The target is a cupin domain-containing protein from Bacillaceae. The site on it takes in the end of a helix, the loop that follows, and neighbouring strands and loops with aromatic and acidic side chains. The binder is an antibody Fv, numbered sequentially along each chain.

Target sequence: MENIFNLQELMNKFKGSEHSYNEFFNTSSMSVGIYELKAGEIDTQQPHTEDELYFIISGESQMFVGENHFTVKDGSFVFVEKNVKHQFYDIKKDLTVIVIFSPAEYTLAK

Starting design: VH: QVQLVESGGGLVKPGGSLRLSCVSSGFTFSNYLMSWVRQAPGGGLEWVANIYLPDDDKYYVDSVKGRFTSSRDNTKNSLFLQLNSLRAEDTGIYYCTRLKNNDYNWGQGTLVTVSS VL: DVVLTQSPLSLPVILGQPASISCRSSQSLVYKFGQNILNWFQQRPGQSPRRLIYKASNRDSGVPERFSGSGSGTDFTLEISRVEAEDVGIYYCMQTLDDSKTFGQGTKVEIK

At the outset, the heavy chain meets the target from Lys15 to Glu18, while light-chain CDR-L1 lies against target His19, Tyr21, Tyr35 and their neighbours. All structures and outcomes here are computed, and none comes from an assay. Each design is built from, and compared with, the best so far, called the working design.

Heavy-chain Leu53Ile, in CDR-H2, is predicted to weaken binding. The leucine has no steady target contact, whereas isoleucine rests on target Gly16. In exchange, CDR-H3 loses its own contact with Gly16 and its hydrogen bonds to target Lys15 and Glu18, which probably outweighs the gain. The starting sequence remains the working design.

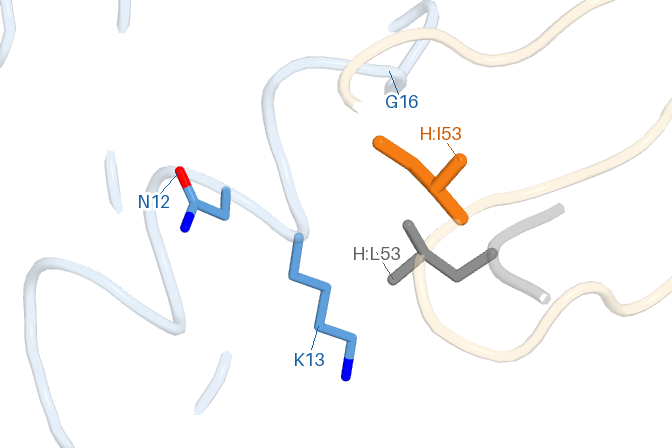
Heavy-chain Leu53Ile near target Asn12, Lys13 and Gly16, with the old side chain gray, the new one orange and target residues blue. Dashes in these pictures mark polar contacts in a single prediction; the discussion ignores those that don't recur across predictions.

With light-chain Tyr31Asn/Tyr54Trp, the modelled interaction gets much weaker. Tyr31 in CDR-L1 stacks against target His19 and hydrogen-bonds to it, and framework Tyr54 lies against target Lys38 and Glu41. The mutant cannot be placed reliably on the target, so its contacts are unknown. Losing one ring or enlarging the other could be responsible, and both mutations are dropped.

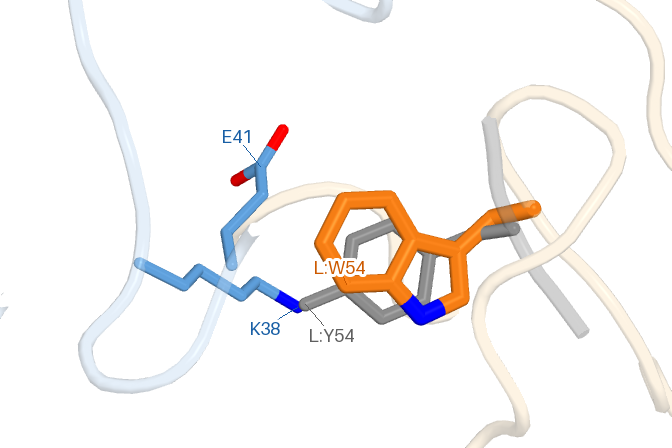
Light-chain Tyr54Trp with target Lys38 and Glu41.

Light-chain Phe33Leu/Gln35Glu, both in CDR-L1, is predicted to strengthen binding. Leucine keeps the phenylalanine's contacts with target Tyr21, Tyr35, His48 and Phe101, while its backbone trades a hydrogen bond to Gln45 for bonds to Gln46, His48 and Glu105. Glutamate retains the glutamine's bond to target Tyr35 and adds one to Thr44, despite the nearby negative charge of Asp43. The loop also gains bonds to target Tyr106, though CDR-H3 loses some contacts. A smaller hydrophobic side chain may let the loop seat better, but the credit belongs to the pair, which enters the working design.

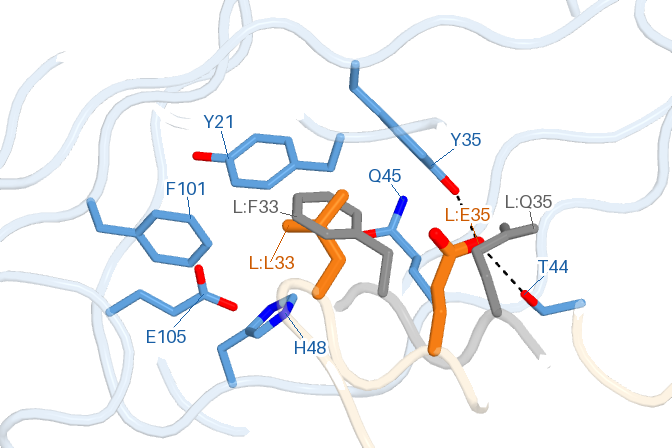
Light-chain Phe33Leu/Gln35Glu among target Tyr21, Tyr35, Thr44, Gln45, His48, Phe101 and Glu105.

The modelled interaction gets stronger with heavy-chain Tyr52Arg/Lys100Tyr. In CDR-H2, a tyrosine with no steady contact gives way to an arginine that forms a salt bridge with target Glu18. In CDR-H3, a lysine that only grazes target Lys15 and Ser17 becomes a tyrosine lying on Gly16. Charge pairing and a flat ring against exposed backbone are both plausible contributors. Both mutations are carried forward.

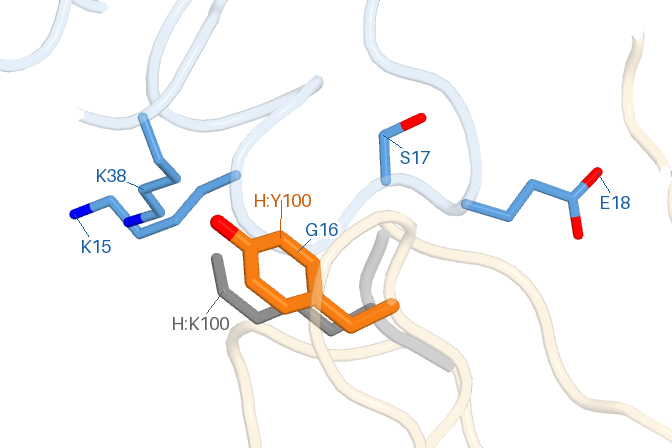
Heavy-chain Lys100Tyr beside target Lys15, Gly16, Ser17, Glu18 and Lys38.

Heavy-chain Asn31Arg/Arg52Thr leaves predicted binding about the same. Position 31, in CDR-H1, shifts its contact from target Lys15 to Asn12, and Thr52 gives up the salt bridge to target Glu18 without replacing it. Either that bridge is worth little here or the new arginine offsets its loss. Neither mutation is kept.

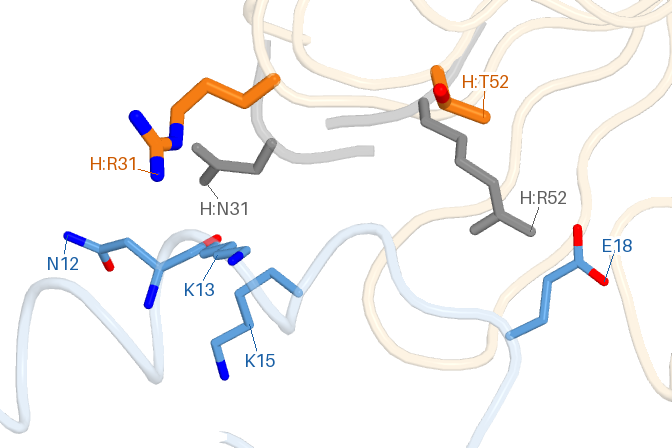
Heavy-chain Asn31Arg/Arg52Thr with target Asn12, Lys13, Lys15 and Glu18.

Heavy-chain Asn102Ser, in CDR-H3, makes no appreciable difference to the modelled interaction. Both side chains touch target Lys38, but asparagine hydrogen-bonds to Glu41 and serine to Lys38 itself. One polar contact seems to substitute for another, and the working design keeps asparagine.

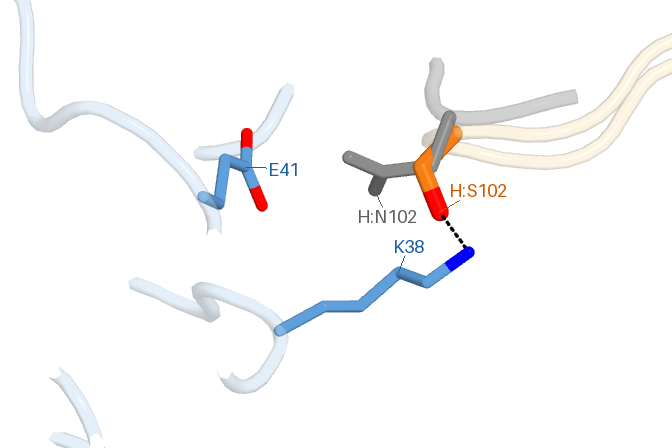
Heavy-chain Asn102Ser next to target Lys38 and Glu41.

Light-chain Thr96Ser, which removes a methyl group from CDR-L3, is predicted to strengthen binding. Either residue only brushes target Glu18 and His19, so local contacts do not explain the result. Farther away, heavy-chain Asn31 leaves target Lys15 to lie against Asn12 and Lys13, bonding to the Asn12 backbone, while heavy-chain Tyr32 and Tyr100 come off target Gly16. The benefit may lie in this repositioning. Serine joins the working design.

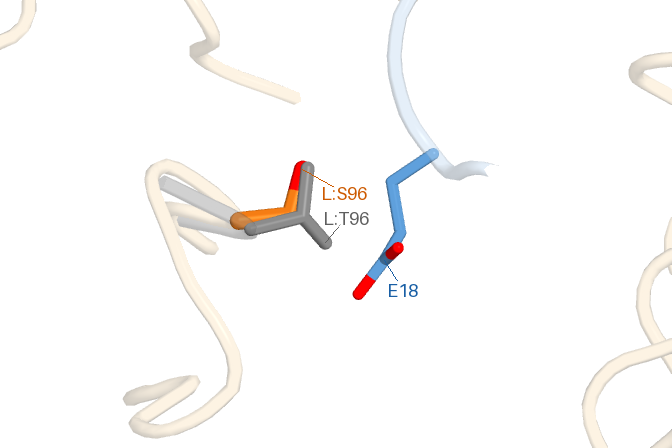
Light-chain Thr96Ser near target Glu18.

Combining heavy-chain Tyr100Gly with light-chain Ser57Arg makes the modelled interaction weaker. Tyr100 now rests on target Lys15, whereas glycine scarcely reaches the adjoining loop. In CDR-L2, arginine makes a fuller contact with target Thr44 than serine does, but heavy-chain Asn31 loses its hold on the target helix. The missing ring and a more flexible CDR-H3 are possible causes, though the arginine may contribute. The pair is set aside.

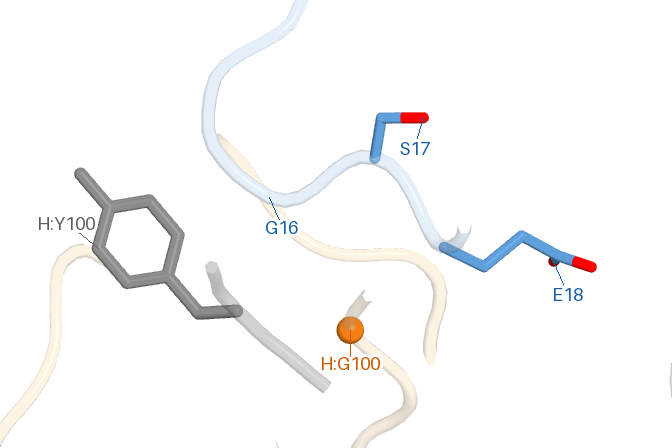
Heavy-chain Tyr100Gly with target Gly16, Ser17 and Glu18, the old binder laid onto the new pose.

Heavy-chain Asn31His/Leu99Gln is predicted to weaken binding greatly. Histidine lacks the asparagine's contacts with target Asn12 and Lys13 and only skims Lys15 and Gly16. In CDR-H3, glutamine touches target Glu18 as leucine does and adds a hydrogen bond, yet heavy-chain Arg52 and Asn101 lose bonds elsewhere. One new polar contact apparently cannot make up for these losses, and the working design stands.

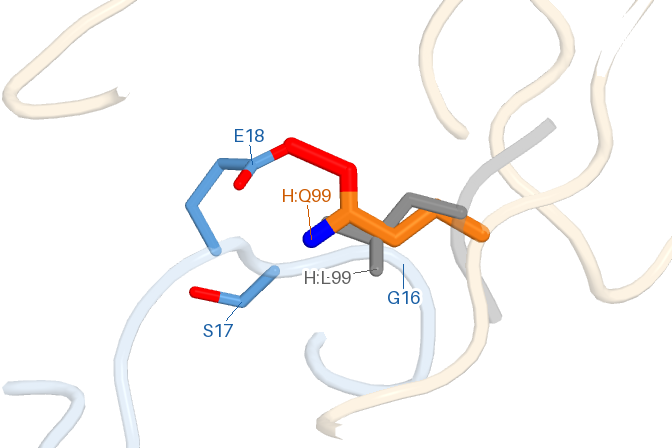
Heavy-chain Leu99Gln beside target Gly16, Ser17 and Glu18.

The modelled interaction weakens with heavy-chain Arg52Pro and light-chain Tyr54Trp together. Proline offers neither the arginine's salt bridge to target Glu18 nor its hydrogen bond to the Gly16 backbone, and it may constrain CDR-H2. Tryptophan lies on target Glu41 just as tyrosine does, adding bulk without a new partner. Their effects cannot be separated, and both are discarded.

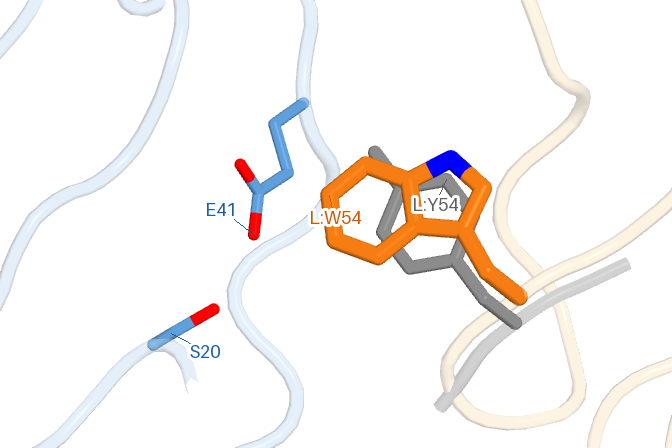
Light-chain Tyr54Trp with target Ser20 and Glu41.

Heavy-chain Leu99Asp alone makes the modelled interaction much weaker. Leucine lies against target Glu18, and aspartate replaces that contact with a negative charge close to the glutamate's own. Repulsion and lost nonpolar packing are the likely costs, and heavy-chain Asn31 also leaves target Asn12 and Lys13. Leucine stays.

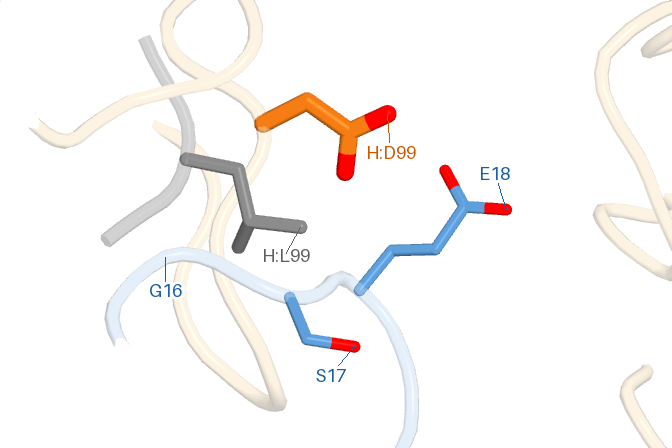
Heavy-chain Leu99Asp near target Gly16, Ser17 and Glu18.

Heavy-chain Arg52Tyr/Tyr100Asn is predicted to weaken binding substantially. Tyrosine at 52 makes no steady contact, forfeiting the bonds to target Gly16 and Glu18, and asparagine at 100 touches target Gly16 instead of Lys15. Heavy-chain Asn101 gains contacts along the target loop, but heavy-chain Asn31 loses the helix. The combination seems to loosen the heavy chain's grip and is not adopted.

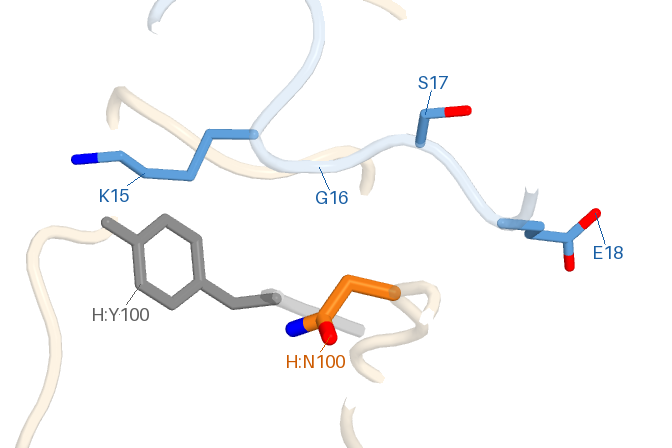
Heavy-chain Tyr100Asn with target Lys15, Gly16, Ser17 and Glu18.

With heavy-chain Tyr100Ser on its own, the modelled interaction gets weaker. Serine gives up the contact with target Lys15 and makes only glancing contact from Gly16 to Glu18, and heavy-chain Asn31 again loses its helix contacts. This isolates position 100 and suggests, in line with the glycine and asparagine designs, that the large ring helps hold the heavy chain in place. Tyrosine is retained.

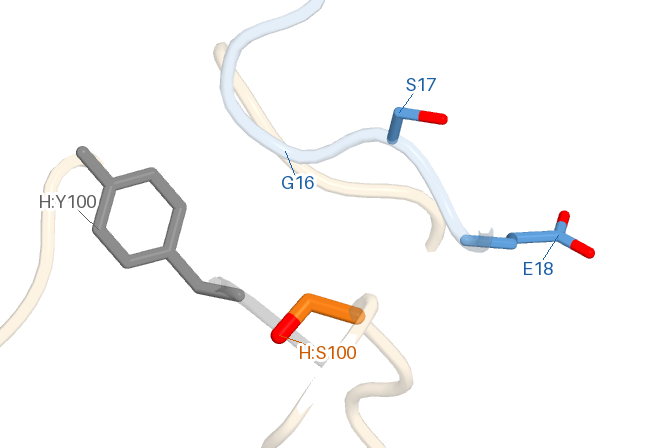
Heavy-chain Tyr100Ser by target Gly16, Ser17 and Glu18, the old binder laid onto the new pose.

Light-chain Tyr31Asp/Glu35Gln is predicted to weaken binding sharply. Aspartate loses both the tyrosine's packing on target His19 and its backbone bond to Tyr106. Glutamine preserves the glutamate's hydrogen bonds to target Tyr35 and Thr44 and removes the like charge near Asp43. The contacts therefore point toward position 31, although it is not changed alone. The working design is unaltered.

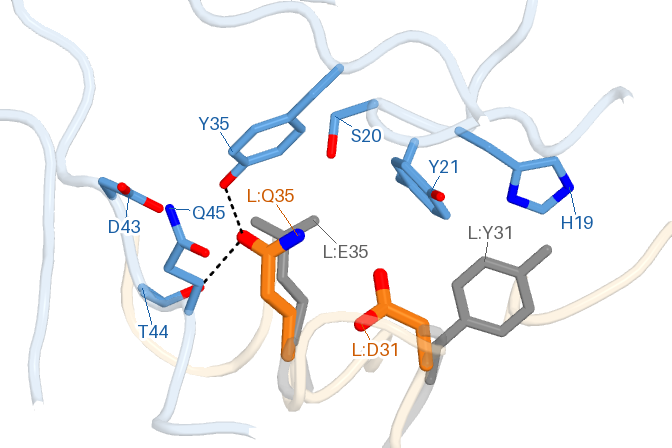
Light-chain Tyr31Asp/Glu35Gln among target His19, Ser20, Tyr21, Tyr35, Asp43, Thr44 and Gln45.

The modelled interaction becomes far weaker with light-chain Tyr31Arg/Leu33Tyr. Arginine still touches target His19, but the backbone bond to Tyr106 is gone. Tyrosine at 33 loses the leucine's contacts with target Tyr35 and Phe101, and its backbone bonds to Thr44 and Gln45 instead of Gln46, His48 and Glu105. Light-chain Lys32 also loses its salt bridge to target Glu23. The larger, more polar side chain at 33 may help displace the loop. Neither mutation is taken up.

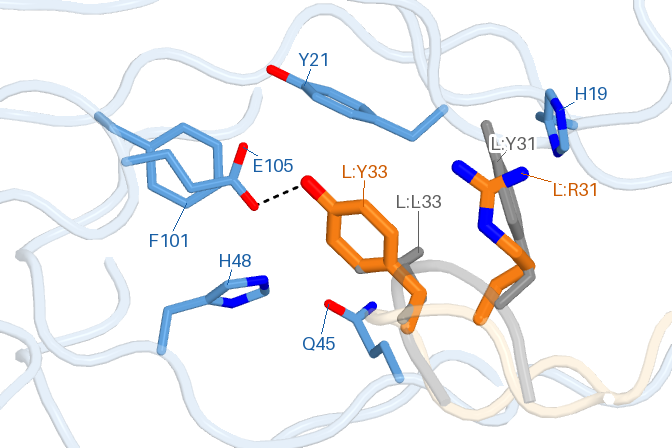
Light-chain Tyr31Arg/Leu33Tyr with target His19, Tyr21, Gln45, His48, Phe101 and Glu105, the old binder laid onto the new pose.

Heavy-chain Arg52Phe with light-chain Val30Tyr is predicted to weaken binding markedly. Phenylalanine hardly reaches target Gly16 and cannot reproduce the arginine's polar bonds. In CDR-L1, a valine at the fringe of target Tyr106 becomes a tyrosine against Gln46, while light-chain Glu35 loses its bond to target Thr44. Either disturbance could account for the decline, and both mutations are left out.

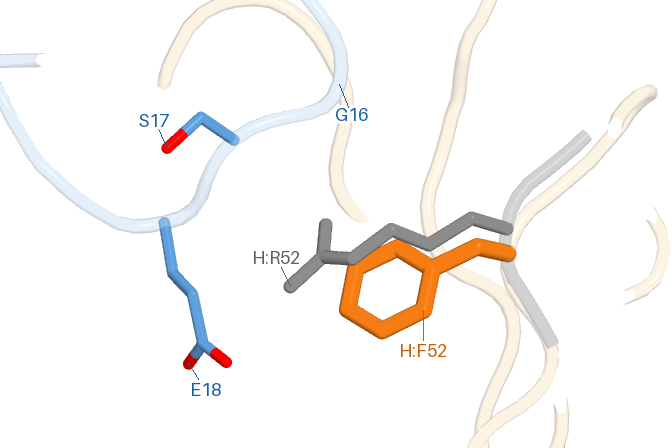
Heavy-chain Arg52Phe near target Gly16, Ser17 and Glu18.

The best design overall carries heavy-chain Tyr52Arg/Lys100Tyr and light-chain Phe33Leu/Gln35Glu/Thr96Ser. Its interface is modelled with confidence, and it is predicted to bind much more strongly than the starting design.

Final design: VH: QVQLVESGGGLVKPGGSLRLSCVSSGFTFSNYLMSWVRQAPGGGLEWVANIRLPDDDKYYVDSVKGRFTSSRDNTKNSLFLQLNSLRAEDTGIYYCTRLYNNDYNWGQGTLVTVSS VL: DVVLTQSPLSLPVILGQPASISCRSSQSLVYKLGENILNWFQQRPGQSPRRLIYKASNRDSGVPERFSGSGSGTDFTLEISRVEAEDVGIYYCMQSLDDSKTFGQGTKVEIK

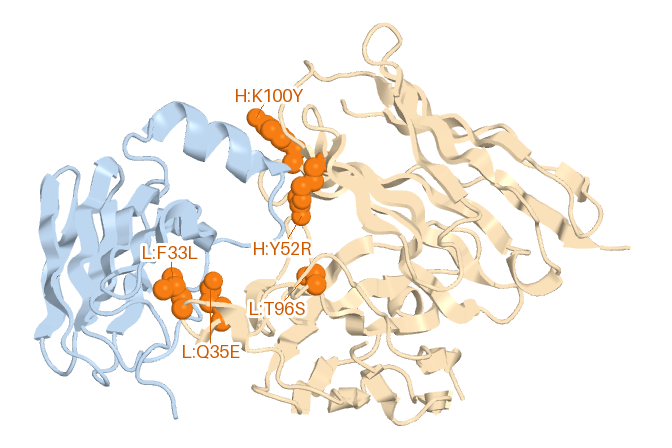
The final complex, with the target pale blue, the binder pale orange and side chains that differ from the start as orange spheres.

On the light chain, the predictions favor a CDR-L1 seated against the target's aromatic residues: a moderately sized hydrophobic leucine at 33 among target Tyr21, Tyr35, His48 and Phe101, a tyrosine at 31 on target His19, and a hydrogen-bonding side chain at 35 for target Tyr35 and Thr44. These preferences come from paired mutations. Light-chain Lys32, Lys55 and Lys101, never varied, pair with target Glu23, Glu41 and Glu18 respectively, and serine is preferred to threonine at light-chain 96.

On the heavy chain, they favor nonpolar leucine at 99 against target Glu18 and a large tyrosine at 100 against target Lys15. Arg52 complements Glu18 and Asn31 reaches the target helix, although replacing the two together with threonine and arginine is tolerated in an earlier working design. The clearest things to avoid are an acid at heavy-chain 99, a small side chain at heavy-chain 100 and isoleucine at heavy-chain 53. Designs that replace light-chain Tyr31 or add bulk at light-chain 30, 33 or 54 also fare worse in the predictions, though always alongside a second mutation.